Scientist: How does a small helical binder cover a surface where aromatic rings sit among charged and polar side chains? The target is a bacterial DNA polymerase III alpha subunit NTPase domain-containing protein from Prevotellaceae.

The target sequence, possibly a single domain, is: MERTKRRKAELAKRTKDESLQFQVEWGIHNLGLELTDEMRTRIDDELRLLLNLGLADNLLTLKAIVDGARQDLEAVPEPFKGNLAGSIVAYCLGITTGNPLEKNLLKPVDEYALPLQLTLYYDNAVRNRVVDWIKAHGYQEVKTRLSQPILKMDKMVVEFKRVVK

The starting 70-residue minibinder is: MSREERERDERQARRLLKLAREMISRQIRDPELKRELRREMREIIEAGGGLDLEAVKRFSGKFVWKIRIQ

Structure prediction before any mutation:
Amino acid sequence: MERTKRRKAELAKRTKDESLQFQVEWGIHNLGLELTDEMRTRIDDELRLLLNLGLADNLLTLKAIVDGARQDLEAVPEPFKGNLAGSIVAYCLGITTGNPLEKNLLKPVDEYALPLQLTLYYDNAVRNRVVDWIKAHGYQEVKTRLSQPILKMDKMVVEFKRVVK
Amino acid sequence: MSREERERDERQARRLLKLAREMISRQIRDPELKRELRREMREIIEAGGGLDLEAVKRFSGKFVWKIRIQ
Repeated sequence: MERTKRRKAELAKRTKDESLQFQVEWGIHNLGLELTDEMRTRIDDELRLLLNLGLADNLLTLKAIVDGARQDLEAVPEPFKGNLAGSIVAYCLGITTGNPLEKNLLKPVDEYALPLQLTLYYDNAVRNRVVDWIKAHGYQEVKTRLSQPILKMDKMVVEFKRVVK
Repeated sequence: MSREERERDERQARRLLKLAREMISRQIRDPELKRELRREMREIIEAGGGLDLEAVKRFSGKFVWKIRIQ
């Protein structure tokens, strides 16, 4: 019984890790990136770290949310701040914009920073629709009335803020 | 559009389709959904005038997050 549970968990993890690897490679081609060997090494090193930290499921969930909101609502986030703002993997996944290698903004994920924090900014006109979209698609993470809606996952907390101005 | 830009777009579209084919094979378990996605991909390939990169990107965008939700 315990061996079967452990085997099932290991298979589930490998499946999610494989999916993240495919989607990062997908993103490289979707963005039309021409990688030097050094750039490829930096992507592979960060991806290896994120996989070792067990972040695949959280990143795939975040990607699904960002992609779904973009497709269904034409809502595009502009991440303002957080542990993933300088992540090359998050850029390849389409979660963030702007290649961090070009702007010297690359910041490796630190295991001491778990759970990771990320803030996504949406236009004032669409942010509430994104939150409603997330709820409608079964993401049951806690929403706070105090300041900003949040999605709390096992290893990641994402805030959804409005662009103020 | 220049010939060079068209050739670049076709290479990008082919790479995306190759990855999509692999992801459909390895990540989708529902046989009916798998058949539907393969049919949509074939329709894009069989459209005249070469591979339409924007159509491939739209297809793959739908496909990627549908895998996650399934």

Colleague: The structures and outcomes we discuss are computed, so they are plausible predictions rather than measurements. Each round compares a mutation with the incumbent, the best design so far.

Scientist: What does Gln12 to Arg do, in the binder's first helix?

Colleague: It is predicted to bind worse, so Gln stays. Gln12 hydrogen-bonds to the backbone of target His29 and Asn30. Arg cannot be placed reliably here, which leaves the cause unclear.

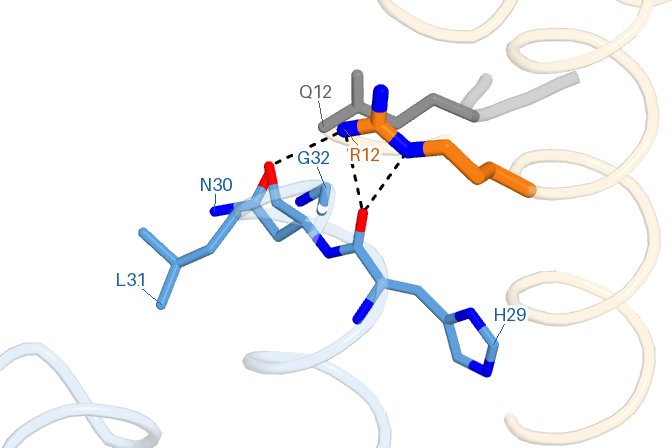
Gln12 (gray) to Arg (orange), with target His29, Asn30, Leu31 and Gly32 in blue. These views use one predicted model apiece and draw its polar contacts as dashes; the description keeps to bonds found in a majority of the models.

Scientist: And Leu19 to His, along the same helix?

Colleague: A large predicted loss. Leu19 rests against target Glu25, Trp26 and His29. The His arrangement is uncertain, but a polar ring probably suits this largely aromatic patch less well than the greasy Leu, which remains.

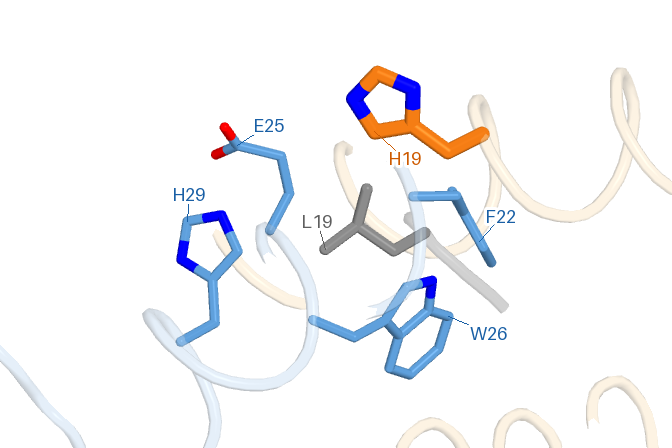
Leu19 to His, with target Phe22, Glu25, Trp26 and His29.

Scientist: What about Trp65 to Tyr, in the binder's third helix?

Colleague: Predicted binding is about level, and Trp is retained. It lies against target Ala64, Asp67, Gly68, Gln71 and Trp133, and hydrogen-bonds to Gln71. Tyr keeps only Gly68 and Trp133, suggesting that the wider coverage adds little.

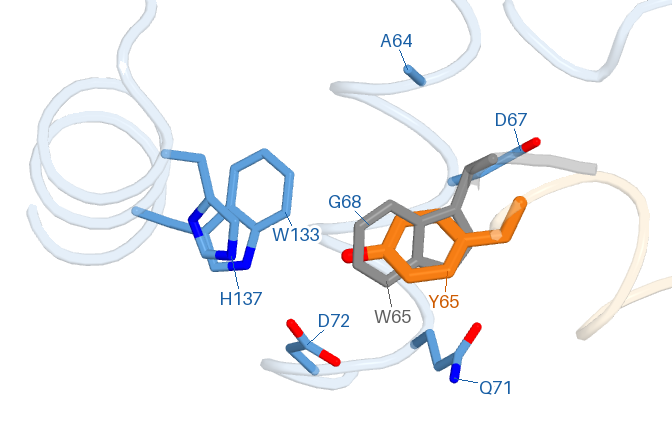
Trp65 to Tyr, with target Ala64, Asp67, Gly68, Gln71 and Trp133.

Scientist: A turn further on, Arg68 to Phe?

Colleague: That is computed to be unfavorable and is dropped. Arg68 makes a salt bridge to target Asp57, hydrogen-bonds to Thr61 and touches Leu60 and Ala64. Phe has no polar group to offer, which may matter, though its position is unresolved.

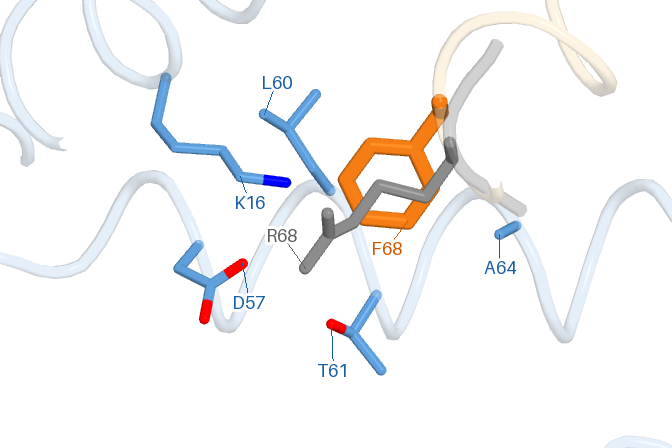
Arg68 to Phe, with target Asp57, Leu60, Thr61 and Ala64.

Scientist: And Arg68 to Asn?

Colleague: It is predicted to bind better and becomes the incumbent. Asn gives up the Arg contacts and hydrogen-bonds to target Gln23, while binder Trp65 loses its bond to target Gln71. Perhaps a short amide costs less to immobilize and strip of water than a long, charged chain.

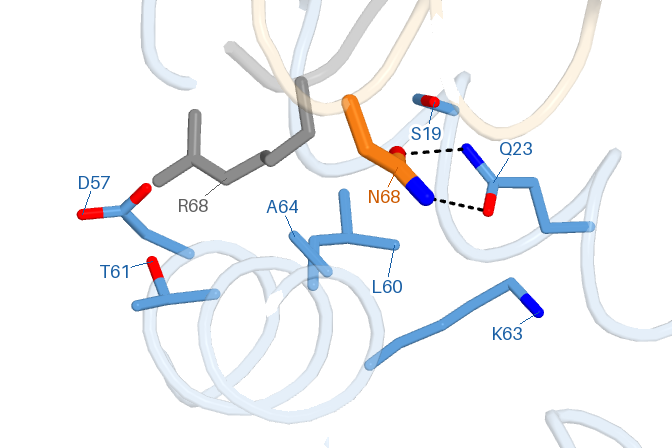
Arg68 to Asn, with target Gln23, Asp57, Leu60 and Thr61.

Scientist: Back in the first helix, how does Gln27 to Phe fare?

Colleague: It gives a large predicted gain and is carried forward. Gln hydrogen-bonds to target Glu18 and Ser19, whereas Phe nestles against Thr15, Glu18, Ser19 and Phe22. Burying a ring beside the target's own ring plausibly outweighs bonds that water can also supply.

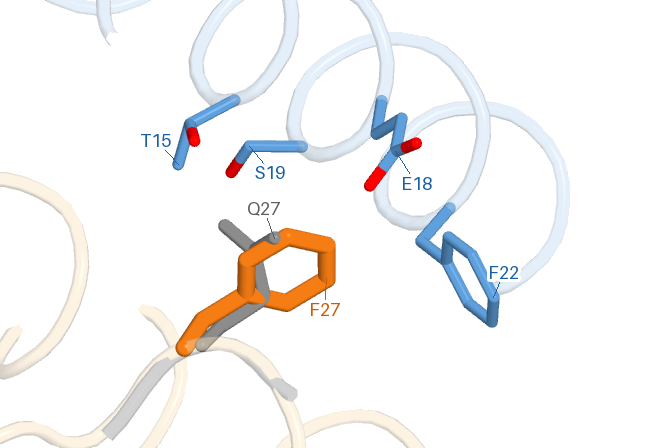
Gln27 to Phe, with target Thr15, Glu18, Ser19 and Phe22.

Scientist: What of Val64 to Asp, in the third helix?

Colleague: The design is far less likely to bind, by the model, so Val stays. Asp trades Val's packing against target Gln23 and Trp26 for a salt bridge to Lys63. Among other shifts, binder Met23 also leaves Trp26. The ion pair apparently cannot repay uncovering that ring.

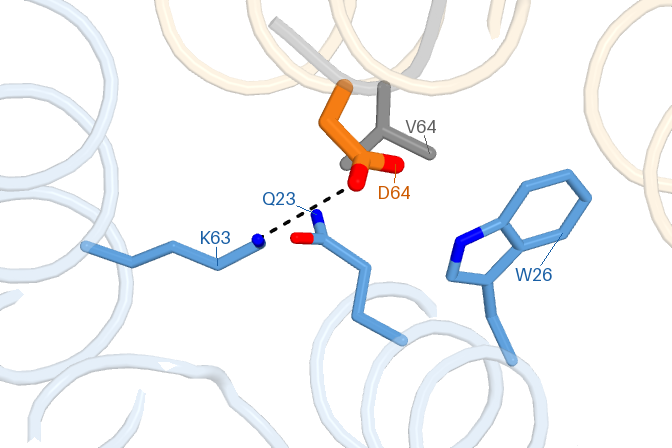
Val64 to Asp, with target Gln23, Trp26 and Lys63.

Scientist: Next door, Trp65 to Gln?

Colleague: The prediction hardly moves, and the incumbent stands. Trp now hydrogen-bonds to the backbone of target Ala64 and leans on Asp67 and Gly68. Gln only grazes that area, again suggesting that this position contributes little.

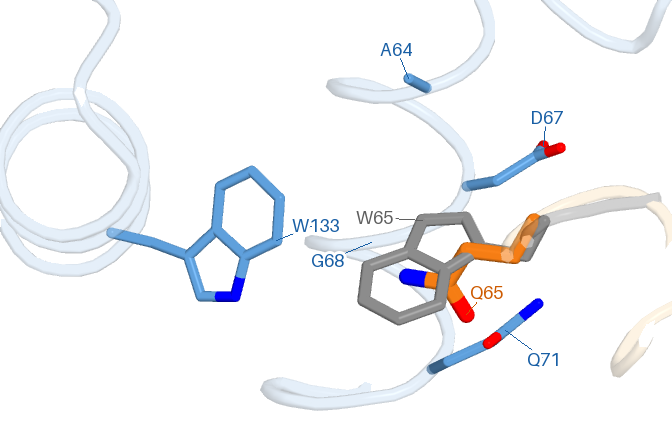
Trp65 to Gln, with target Ala64, Asp67, Gly68, Gln71 and Trp133.

Scientist: What happens with the binder's Phe27 to Glu?

Colleague: It is predicted to bind far worse and is set aside. Glu has no dependable placement, but it removes the ring lying against target Thr15, Glu18, Ser19 and Phe22, and its charge may repel Glu18.

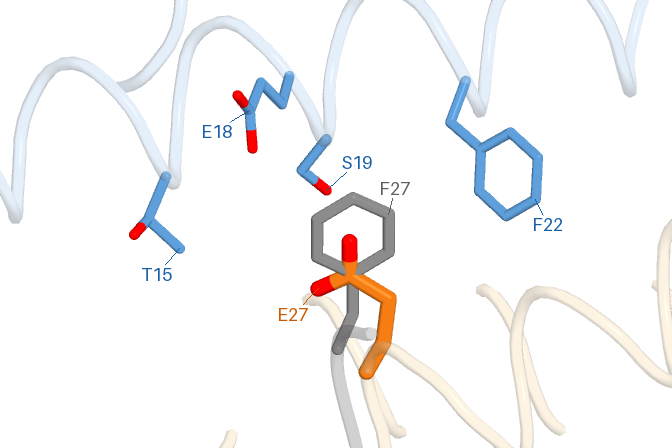
Phe27 to Glu, with target Thr15, Glu18, Ser19 and Phe22.

Scientist: And Ser60 to His, in the third helix?

Colleague: This is computed to be strongly unfavorable, so Ser remains. Ser touches target Trp26, and His does too, adding a hydrogen bond. However, binder Met23 and Val64 both come off that ring, and binder Lys57 loses its bond to the backbone of target Asn30. The bulkier side chain seems to displace its neighbors.

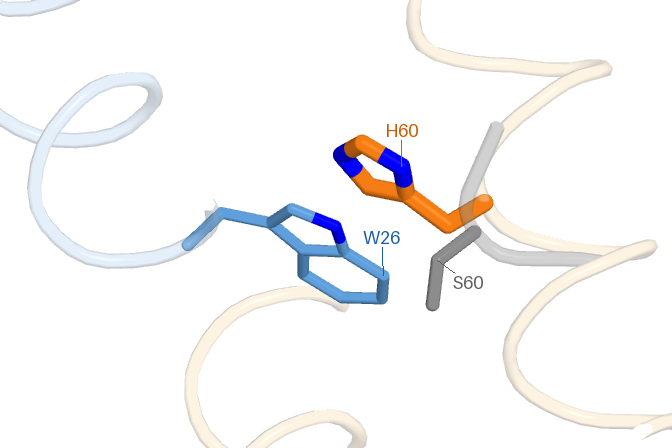
Ser60 to His, with target Trp26.

Scientist: How about the binder's Gln12 to Tyr?

Colleague: A predicted loss, leaving Gln in place. Tyr exchanges the backbone bonds at target His29 and Asn30 for bonds to Glu34 and the Gly32 backbone. Binder Met23 parts from target Trp26, and binder Trp65 rearranges its contacts. Reaching into that loop may seat the binder less well.

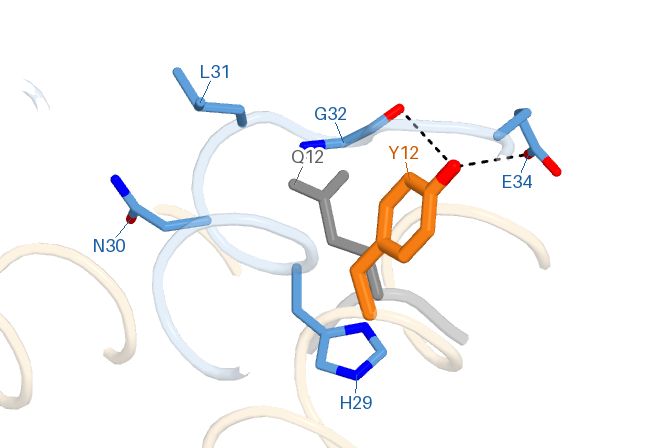
Gln12 to Tyr, with target His29, Asn30, Gly32 and Glu34.

Scientist: One turn along, Arg15 to Ala?

Colleague: That round is computed to be roughly neutral, and Arg is kept. Both side chains touch target His29, so the length and charge appear dispensable.

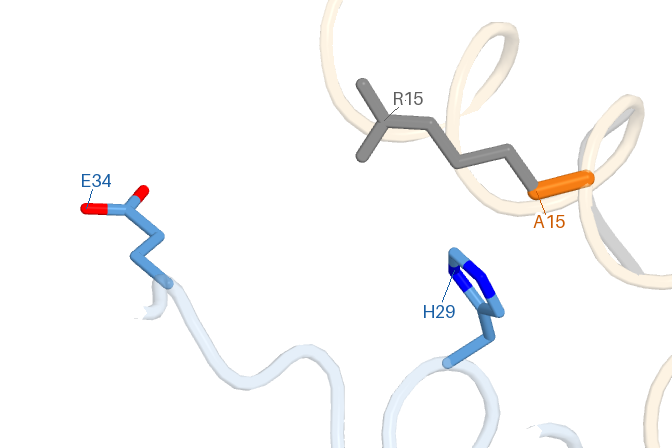
Arg15 to Ala, with target His29 and Glu34.

Scientist: And its neighbor, Leu16 to Tyr?

Colleague: The model makes binding much less likely, so Leu stays. Leu sits against target His29 and Asn30. Tyr keeps those contacts, reaches Trp26 and hydrogen-bonds to Asn30, while binder Gln12 loses its own bond there. Crowding is possible, but the contacts do not explain so large a drop.

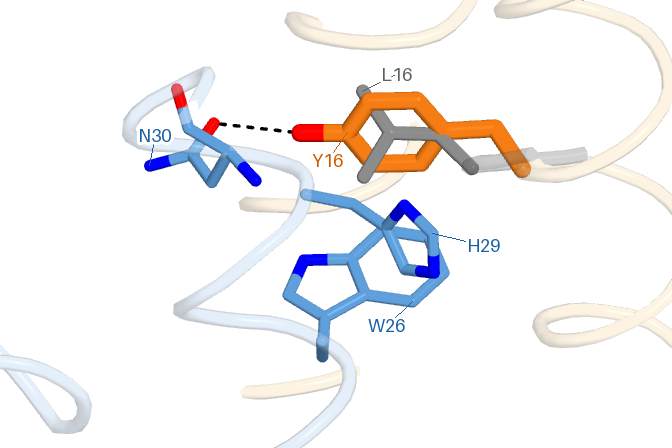
Leu16 to Tyr, with target Trp26, His29 and Asn30.

Scientist: What does the binder's Phe27 to Ser do?

Colleague: It brings a large predicted loss, and Phe holds its place. Ser's arrangement is uncertain, but it is too small to cover the target from Thr15 to Phe22 as Phe does. With Gln and Glu also trailing, nonpolar bulk looks like the requirement.

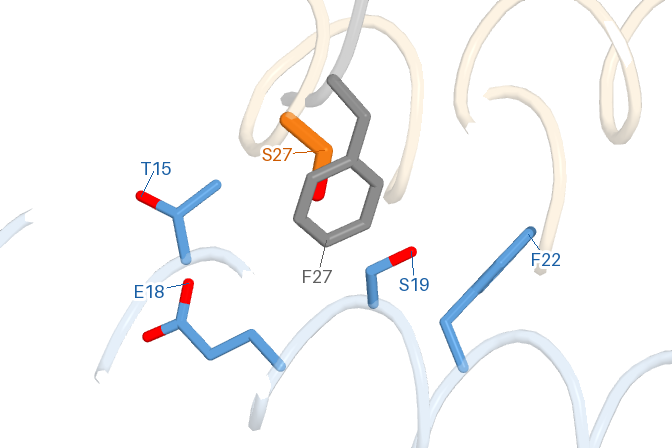
Phe27 to Ser, with target Thr15, Glu18, Ser19 and Phe22.

Scientist: What about Gln12 to Arg on the current incumbent?

Colleague: Predicted binding is essentially unchanged, so Gln remains. Arg preserves the backbone bonds to target His29 and Asn30 and brushes Gly32, while binder Leu19 shifts and Met23 and Lys57 lose contacts. Since the same mutation is unfavorable in the starting design, its effect seems to depend on the rest of the binder.

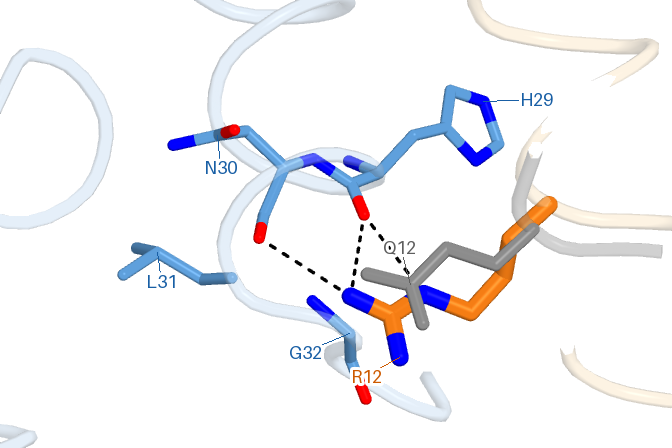
Gln12 to Arg, with target His29, Asn30, Leu31 and Gly32.

Scientist: And Phe63 to Val, in the third helix?

Colleague: It is computed to be favorable and joins the incumbent. Neither side chain touches the target consistently. Binder Trp65 gains contact with target Ala64 and Trp133, while binder Met23, Lys57 and Ser60 give up some interactions. The effect is presumably indirect, and these shifts do not establish a cause.

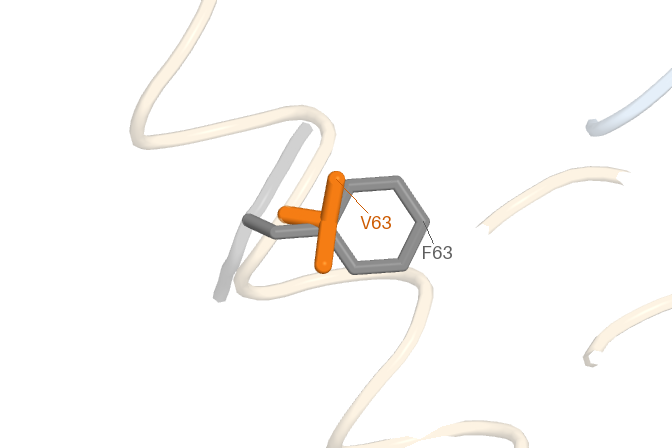
Phe63 to Val, with no target residue near enough to draw.

Scientist: Which design comes out best overall?

Colleague: The one combining Arg68 to Asn, Gln27 to Phe and Phe63 to Val. It is predicted to bind far better than the start, with a confidently modelled interface.

Its sequence is: MSREERERDERQARRLLKLAREMISRFIRDPELKRELRREMREIIEAGGGLDLEAVKRFSGKVVWKINIQ

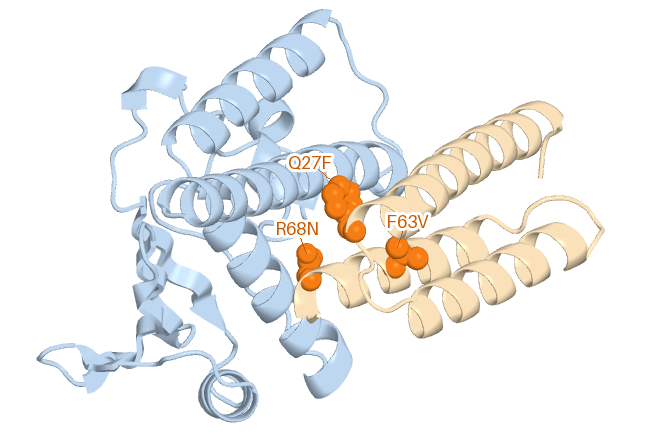
The final complex, with the target pale blue, the binder pale orange and the changed side chains as orange spheres.

Scientist: So what does this target want from a binder?

Colleague: The predictions favor nonpolar cover for the target helix bearing Phe22, Trp26 and His29. On the binder, that means an aromatic Phe27, aliphatic Leu16, Leu19 and Val64, and a small Ser60, with Met23 packed alongside. Around this core they favor a short amide at 68, a backbone hydrogen-bond donor such as Gln at 12, and Val over Phe at 63. Positions 15 and 65 tolerate the replacements tried.

They disfavor polar or charged replacements at binder positions 19, 27 and 64, and rings at 12, 16, 60 and 68. A new hydrogen bond or salt bridge is not expected to help if it costs the packing around the target's aromatic side chains.